# Substitutions in an antibody Fv directed at a TrfB repressor domain protein

The target was a bacterial TrfB transcriptional repressor protein domain-containing protein.

Target sequence (residues cited without a prefix): MTAEQFRLLRLQDTRIKPLNQWALHEIFVKGRSQRELAEELGINRSAMSQLVRKAWQRYLELPGNDTRLTTVTITIPAKYERALHAWVQDAHRLSNHPDQDKMT

Starting Fv (heavy chain H: and light chain L:, each numbered sequentially): VH: EVQLVQSGAEVKKPGESLKISCKGSGYTKTVYFIGWVRQMPGKGLEWMGIILPGYDVIRYSPSFQGQVTISADKSITTAYLQWSSLKASDTAMYYCARHSNVRYPPLRGLWGQGTLVTVSS VL: DIVMTQTPLSSPVTLGQPASISCRSSQSLLDFLGKIDLSWLQQRPGQPPRLLIYEASNRGSGVPDRFSGSGAGTDFTLKISRVEAEDVGVYYCMQMLYFPFTFGGGTKVEIK

Backbone model:
């Protein structure tokens, strides 16, 4: 998850404790281990896992974050075939465009 | 046994600088959020801000933003509260407290013994 | 900012009788995981604050069972079933769900 994607979760408008919001940033944006972070902060591992799981589900519910592919069969006028292929290629390119320069 | 030990009482004049400390004592490998709380004479408690020692995590109450500086030294688990120019209205008891974000099992809420700061001409 | 309103401001109580302290928050303190972010603190004269109750109803370590907390949503209560001389002091409710963290104005418990 990029820093911008994390910002778009708007966790400051949620009922997530502010100190847990920082922990989520460390996990989702900086890629830190849940286990390691829970130990450092004295957080119960089960509570940390539940927090992360619920926050990740919230991320997947945002528009454009569901990366599942689907296959459809459609019939169109032949004059639009090239435009459809270009649109499909652009949709795949945008879905695969990496914005994860902070993942190491 | 973990305790929060604060630096001693201070008597200062307006315009002077001051840095008071809060040190975690006892043996622990866990890093805790440390908050600072003001209690003016005869008044209630006011949250000033919070820090996670050794990390770039500091938040201030809007009432204290720009009025004080909160800092820490990770290697000795010490947090600091600092004024560049004290005012008579800064006369108060200052507490540090461990703020927990743990739900289970809860960590004990720990408070330092307090540091009395008196600012008078 | 979350406003925490305590009543009464002062609670004089006869030794051995119950005391009840109310705290009202300006918005719900129910968090993302379904836990209530409300704590009660006790400050005895000349001492630092001490945690009594967390998550509205759980007693802190070493807290006598005569202290109990209850409530949900925005209305919370701390009860002392039988007040003892050592219970004299000021009691605060506190929330740490929203920045800035805020305290109630305090309720002084004293023996009459």
């Amino acid at each position: 998850m990029t820093a911008e994607q994390f910002r778009l979760l708007r966790l400051q408008d949620t009922r997530i404790k502010p100190l847990n919001q920082w922990a989520l940033h460390e996990i989702f944006v900086k890629g830190r281990s849940q286990r390691e972070l829970a130990e450092e902060l004295g957080i119960n591992r089960s509570a940390m896992s539940q927090l992360v799981r619920k926050a990740w589900q919230r991320y997947l519910e945002l528009p454009g974050n569901d990366t599942r592919l689907t296959t459809v069969t459609i019939t169109i006028p032949a004059k639009y075939e090239r435009a459809l292929h270009a649109w499909v290629q652009d949709a795949h390119r945008l879905s695969n465009h990496p914005d994860q320069d902070k993942m190491t | 046994e973990v305790q929060l030990v604060q630096s001693g009482a201070e008597v200062k004049k307006p315009g002077e600088s001051l840095k008071i400390s809060c040190k975690g004592s006892g043996y622990t490998k866990t890093v805790y959020f440390i908050g600072w709380v003001r209690q003016m004479p005869g008044k209630g408690l006011e949250w000033m801000g919070i820090i996670l020692p050794g990390y770039d995590v500091i938040r201030y109450s809007p009432s204290f933003q720009g009025q004080v500086t909160i800092s820490a030294d990770k290697s000795i688990t010490t947090a600091y509260l600092q004024w560049s120019s004290l005012k008579a209205s800064d006369t108060a008891m200052y507490y540090c407290a461990r703020h927990s974000n743990v739900r289970y099992p809860p960590l004990r809420g720990l408070w330092g013994q307090g540091t009395l700061v008196t600012v008078s001409s | 900012d979350i406003v925490m309103t305590q009543t009464p401001l002062s609670s004089p109580v006869t030794l051995g009788q119950p005391a009840s302290i109310s705290c009202r928050s300006s918005q719900s303190l129910l968090d993302f995981l379904g836990k209530i972010d409300l704590s009660w603190l006790q400050q005895r004269p000349g001492q630092p604050p001490r945690l009594l109750i967390y998550e509205a109803s759980n007693r802190g370590s070493g807290v006598p069972d005569r202290f109990s907390g209850s409530g949900a949503g925005t209305d919370f209560t701390l009860k002392i079933s039988r007040v003892e001389a050592e219970d004299v002091g000021v009691y605060y409710c506190m929330q740490m769900l929203y920045f800035p963290f805020t305290f109630g104005g305090g309720t002084k418990v004293e023996i009459k």

Every structure and effect on binding described here was computed, not measured.

## L:F32P

According to the prediction, L:F32P made the binder worse at holding the target. Proline replaced an aromatic side chain in CDR-L1, but neither this candidate nor the starting design could be placed reliably on the target, so no contacts explained the loss.

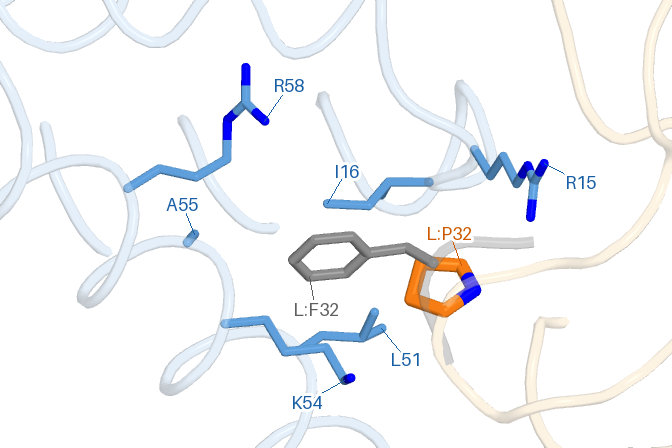
L:F32P near target R15, I16, L51 and K54, with the old side chain gray, the new one orange and target residues blue. In every panel, a dashed line is a polar contact in that particular model; only those that persist from model to model count as bonds in the text.

## L:M96I

If L:M96I were made, binding would probably be compromised. The substitution exchanged a flexible hydrophobic side chain in CDR-L3 for a branched one, and the binding mode remained uncertain.

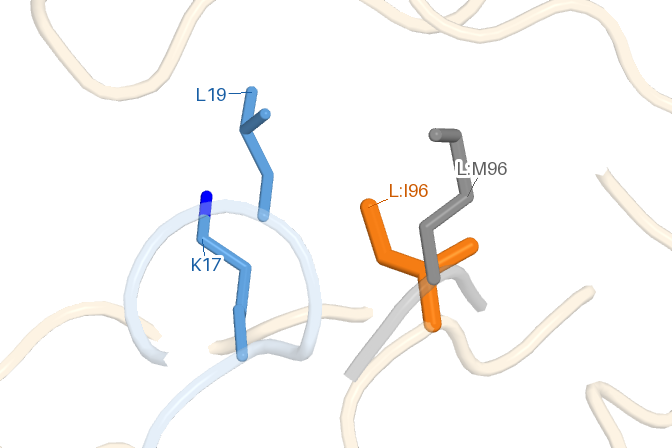
L:M96I with target K17 and L19.

## L:M96E + L:L97D

The L:M96E + L:L97D variant was predicted to perform worse than the running best. Adjacent hydrophobic residues in CDR-L3 both became acidic. No dependable structure emerged, and neither substitution could be blamed alone.

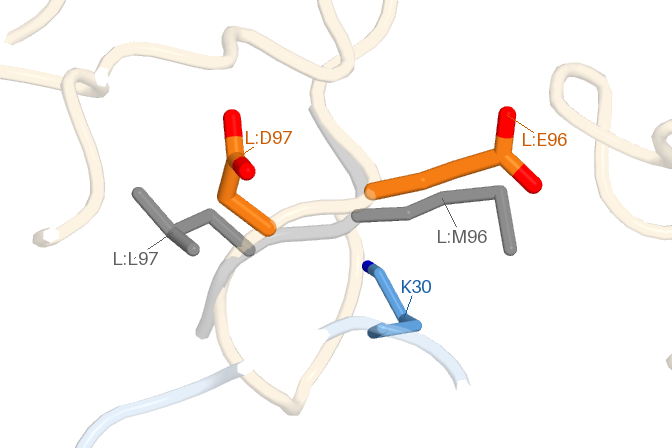
L:M96E + L:L97D with target K30, the old binder superimposed on the new pose.

## L:L97G

In the model, L:L97G loosened the binder's hold. Glycine removed a CDR-L3 side chain and may have made the loop more mobile, although the geometry was too uncertain to identify a lost contact.

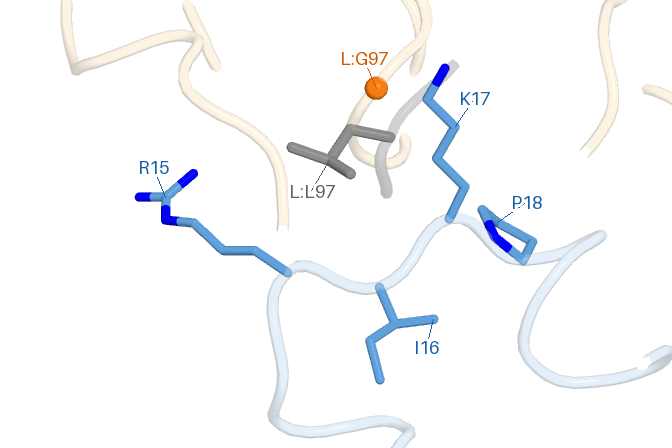
L:L97G with target R15, I16, K17 and P18.

## H:N101Y + L:D31W

With H:N101Y + L:D31W, binding would probably suffer. Small polar residues in CDR-H3 and CDR-L1 gave way to bulky aromatics, whose partners on the target could not be established.

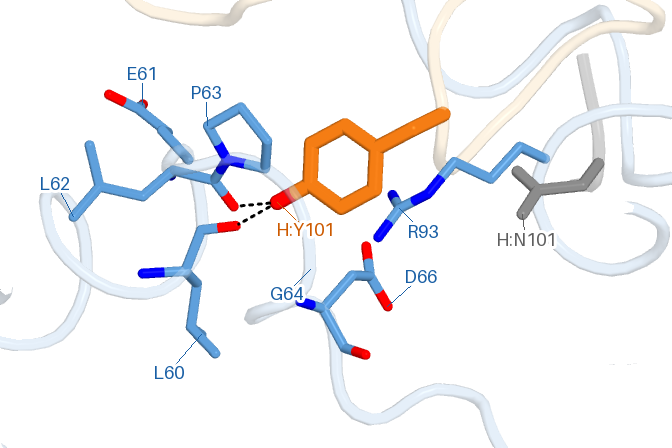
H:N101Y with target L60, E61, L62 and P63, the old binder superimposed on the new pose.

## L:L97M + L:F101D

The L:L97M + L:F101D candidate fell below the running best in predicted binding. Within CDR-L3, it traded leucine for methionine and an aromatic ring for a charge. Again, no trustworthy contacts were available to explain the result.

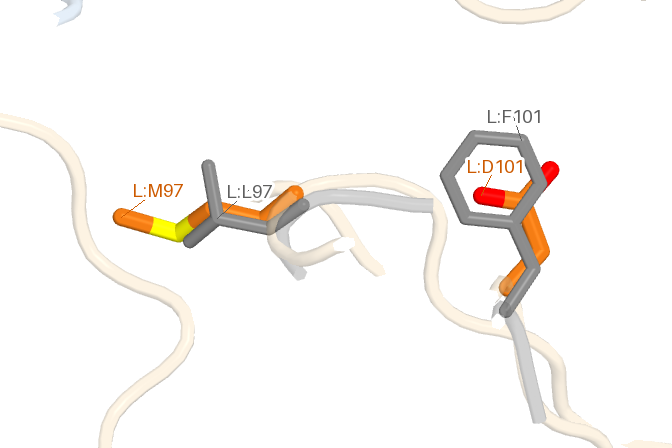
L:L97M + L:F101D, the old binder superimposed on the new pose, with no target residue near enough to draw.

## H:Y55F + H:V102L

By the calculation, H:Y55F + H:V102L left the binder less able to hold the target. The pair removed a hydroxyl from CDR-H2 and enlarged a CDR-H3 side chain without settling the binding mode. The starting design remained the running best.

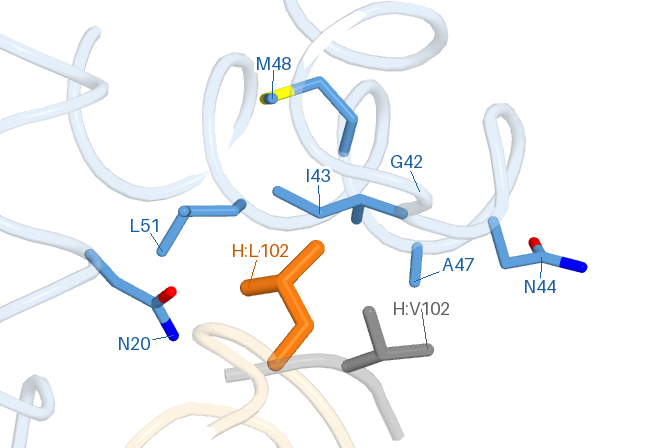
H:V102L with target N20, G42, I43 and N44.

## L:F32V

If L:F32V were made, binding would probably be improved. The previously uncertain complex now had a defined arrangement. In CDR-L1, L:V32 formed a backbone-to-backbone hydrogen bond with target R15 and rested against R15, I16 and K54.

Phenylalanine has the same backbone groups, so the advantage plausibly lay in shape, with compact valine letting the loop approach more closely. Proline, although also small, restricts the backbone and lacks an amide hydrogen. This candidate became the running best.

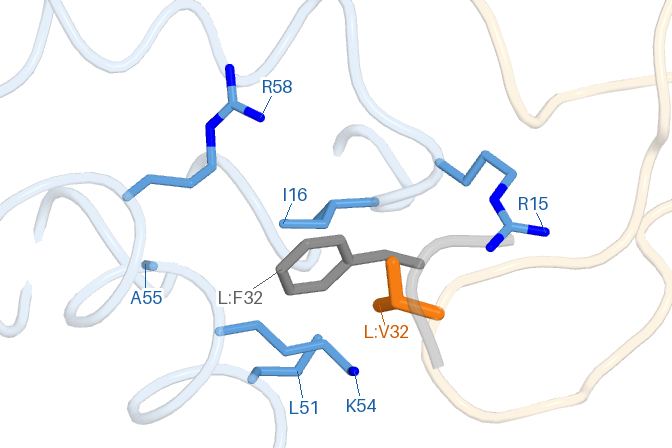
L:F32V with target R15, I16, L51 and K54.

## L:V32K

The L:V32K variant was predicted to perform far worse than the running best. The arrangement in which valine met target R15, I16 and K54 gave way to an unreliable one. A long, positive side chain was probably ill suited to a close fit beside arginine and lysine. Valine was retained.

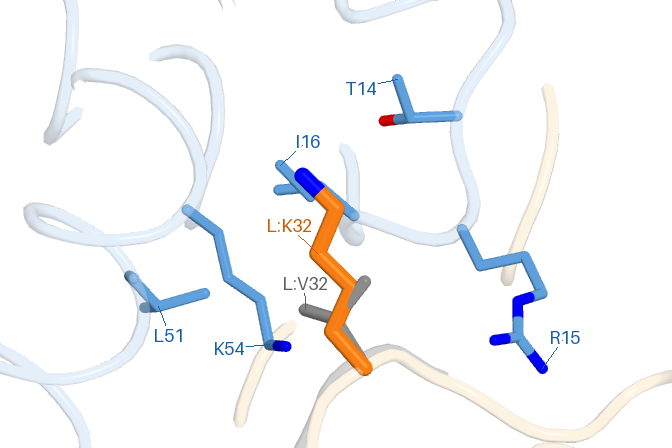
L:V32K superimposed on the earlier design's pose, with target R15, I16 and K54.

## H:V57L + H:N101G

According to the prediction, H:V57L + H:N101G weakened the binder's hold. In CDR-H2, leucine packed against target W22, which valine had only grazed, and elsewhere L:D37 gained a salt bridge to target K17. In CDR-H3, however, glycine gave up the asparagine's hydrogen bond to target N20 and most of its contact with L19. Those losses may have outweighed the gains, and neither substitution was kept.

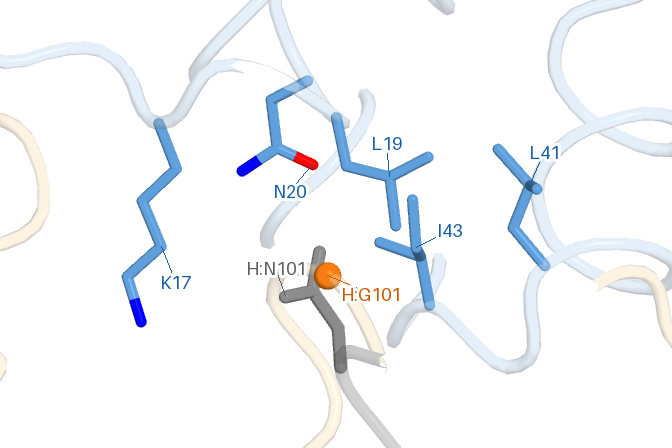
H:N101G with target K17, L19 and N20.

## H:T30I + H:Y104D

With H:T30I + H:Y104D, binding would probably be strengthened. In CDR-H1, threonine had skimmed target E39, E40 and G42, whereas isoleucine settled against hydrophobic L41. Neither H:Y104 nor H:D104 in CDR-H3 made a persistent target contact. The new packing offered a plausible explanation, but the substitutions were not tested separately. Both entered the running best.

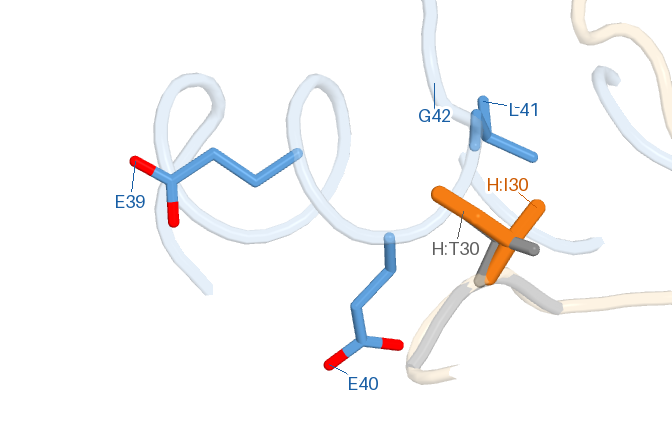
H:T30I with target E39, E40, L41 and G42.

## H:P106S + L:M96D

The H:P106S + L:M96D variant was predicted to perform far better than the running best. In CDR-L3, methionine had only brushed target P18, while aspartate formed a salt bridge with K17. That lysine lost its salt bridge to L:D31 but gained packing and a hydrogen bond from H:N101. H:Y55 also acquired a hydrogen bond to target R32.

Better accommodation of K17 may have driven the gain. The earlier L:M96E had also supplied an acid, but a longer one, paired with L:L97D and lacking L:F32V. Neither H:P106 nor H:S106 engaged the target consistently, although removing proline could have altered CDR-H3. Both substitutions were carried forward, their separate contributions unknown.

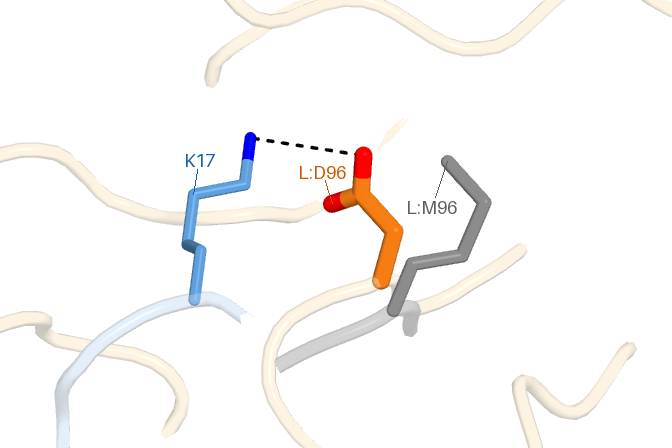
L:M96D with target K17.

## H:V31D + L:D31A

In the model, H:V31D + L:D31A made the binder much worse at holding the target. H:V31 in CDR-H1 had packed against target W22 and E40, with a backbone hydrogen bond to E40, while L:D31 had lightly touched target R15 and K17. The candidate could no longer be positioned reliably. Repulsion between the new aspartate and E40 was a plausible cause, though losing an acid near the basic residues may also have mattered. The pair was dropped.

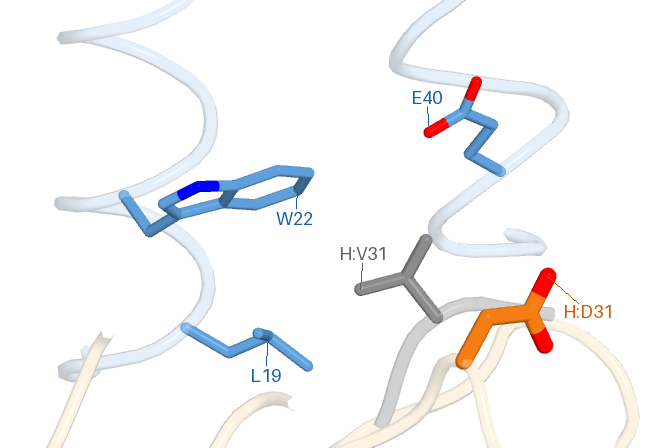
H:V31D superimposed on the earlier design's pose, with target L19, W22 and E40.

## H:L52N + L:D31N

If H:L52N + L:D31N were introduced, binding would probably be impaired. H:L52 in CDR-H2 had lain against target L19 and W22, but polar asparagine kept only the W22 contact. L:N31, like the aspartate, remained at the fringe of target R15 and K17. Elsewhere, H:V102 gained a backbone hydrogen bond with target L41, and H:R103 lost its hydrogen bond to target N44. Poorer coverage of L19 may have contributed, and the running best was unchanged.

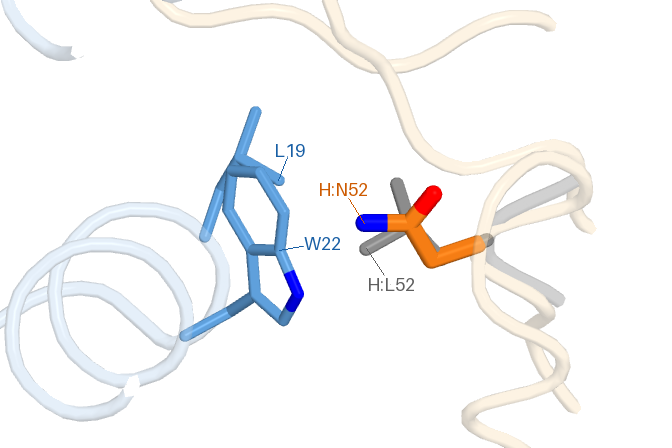
H:L52N with target L19 and W22.

## H:L52V

The H:L52V candidate trailed the running best in predicted binding. Valine scarcely reached target L19 and W22, where leucine had packed, and the hydrogen bond from H:R103 to target N44 again disappeared. The position apparently needed length as well as hydrophobicity, and leucine stayed.

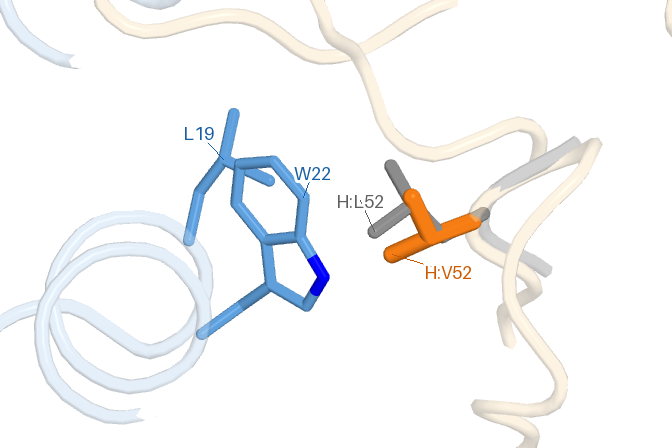
H:L52V with target L19 and W22.

## H:S100E + H:N101P

According to the prediction, H:S100E + H:N101P greatly weakened the binder's hold. Glutamate, like serine, made only marginal contact with target L19. Proline merely grazed target L41, forfeiting the asparagine's hydrogen bonds to K17 and N20 and its packing against K17 and L19.

The hydrogen bonds from H:Y55 to target R32 and from H:R103 to target N44 also vanished, as did H:V102's packing against target G42. New packing of H:R103 against G42 and L:F99 against target P18 evidently did not compensate. The result suggested a need for asparagine's polar amide, although H:N101 was never changed alone. The pair was not kept.

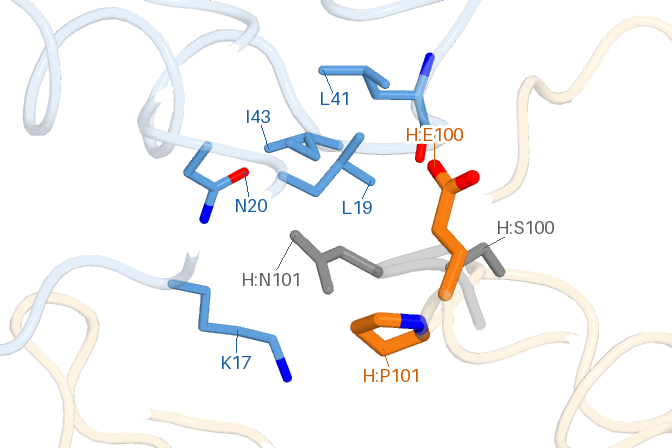
H:S100E + H:N101P with target K17, L19, N20 and L41.

## The resulting design

The best design overall carried H:T30I + H:Y104D + H:P106S + L:F32V + L:M96D. Its predicted binding was far better than that of the start, and its interface was modelled with confidence.

Final sequence: VH: EVQLVQSGAEVKKPGESLKISCKGSGYTKIVYFIGWVRQMPGKGLEWMGIILPGYDVIRYSPSFQGQVTISADKSITTAYLQWSSLKASDTAMYYCARHSNVRDPSLRGLWGQGTLVTVSS VL: DIVMTQTPLSSPVTLGQPASISCRSSQSLLDVLGKIDLSWLQQRPGQPPRLLIYEASNRGSGVPDRFSGSGAGTDFTLKISRVEAEDVGVYYCMQDLYFPFTFGGGTKVEIK

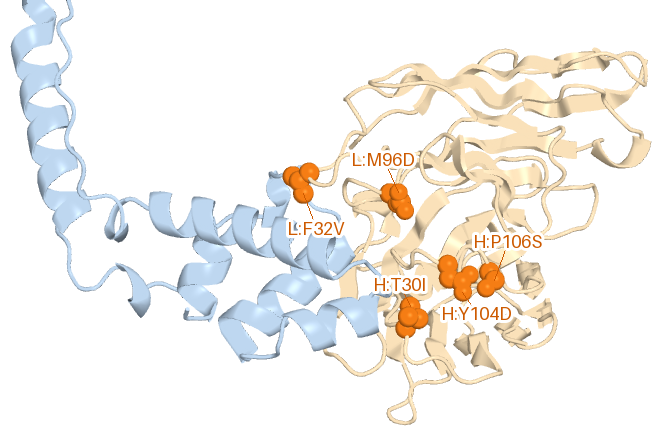
The whole final complex, with the target pale blue, the binder pale orange and side chains that differ from the start as orange spheres.

## What the target favored in a binder

The predictions favored acidic and polar partners around target K17. L:D37 and L:D96 supplied salt bridges, while H:N101 hydrogen-bonded to both K17 and N20. Nearby, target R15 was held by hydrogen bonds from L:S28, L:L30 and the backbone of compact L:V32, and by packing from L:L97.

Nonpolar surfaces were best met by hydrophobic side chains of sufficient reach. H:V31, H:F33, H:L52, H:Y55 and L:F101 together covered target P18, L19 and W22, and L:L33 lay against target A47, Q50 and L51. Further hydrogen bonds linked H:V31 to target E40, H:Y55 to R32, and H:R103 to G42 and N44.

The predictions disfavored phenylalanine, proline or lysine in place of L:V32, and a shorter side chain at H:L52 or glycine at L:L97. Less directly, paired substitutions argued against replacing H:N101, making H:L52 polar, or putting an acid at H:V31 beside target E40.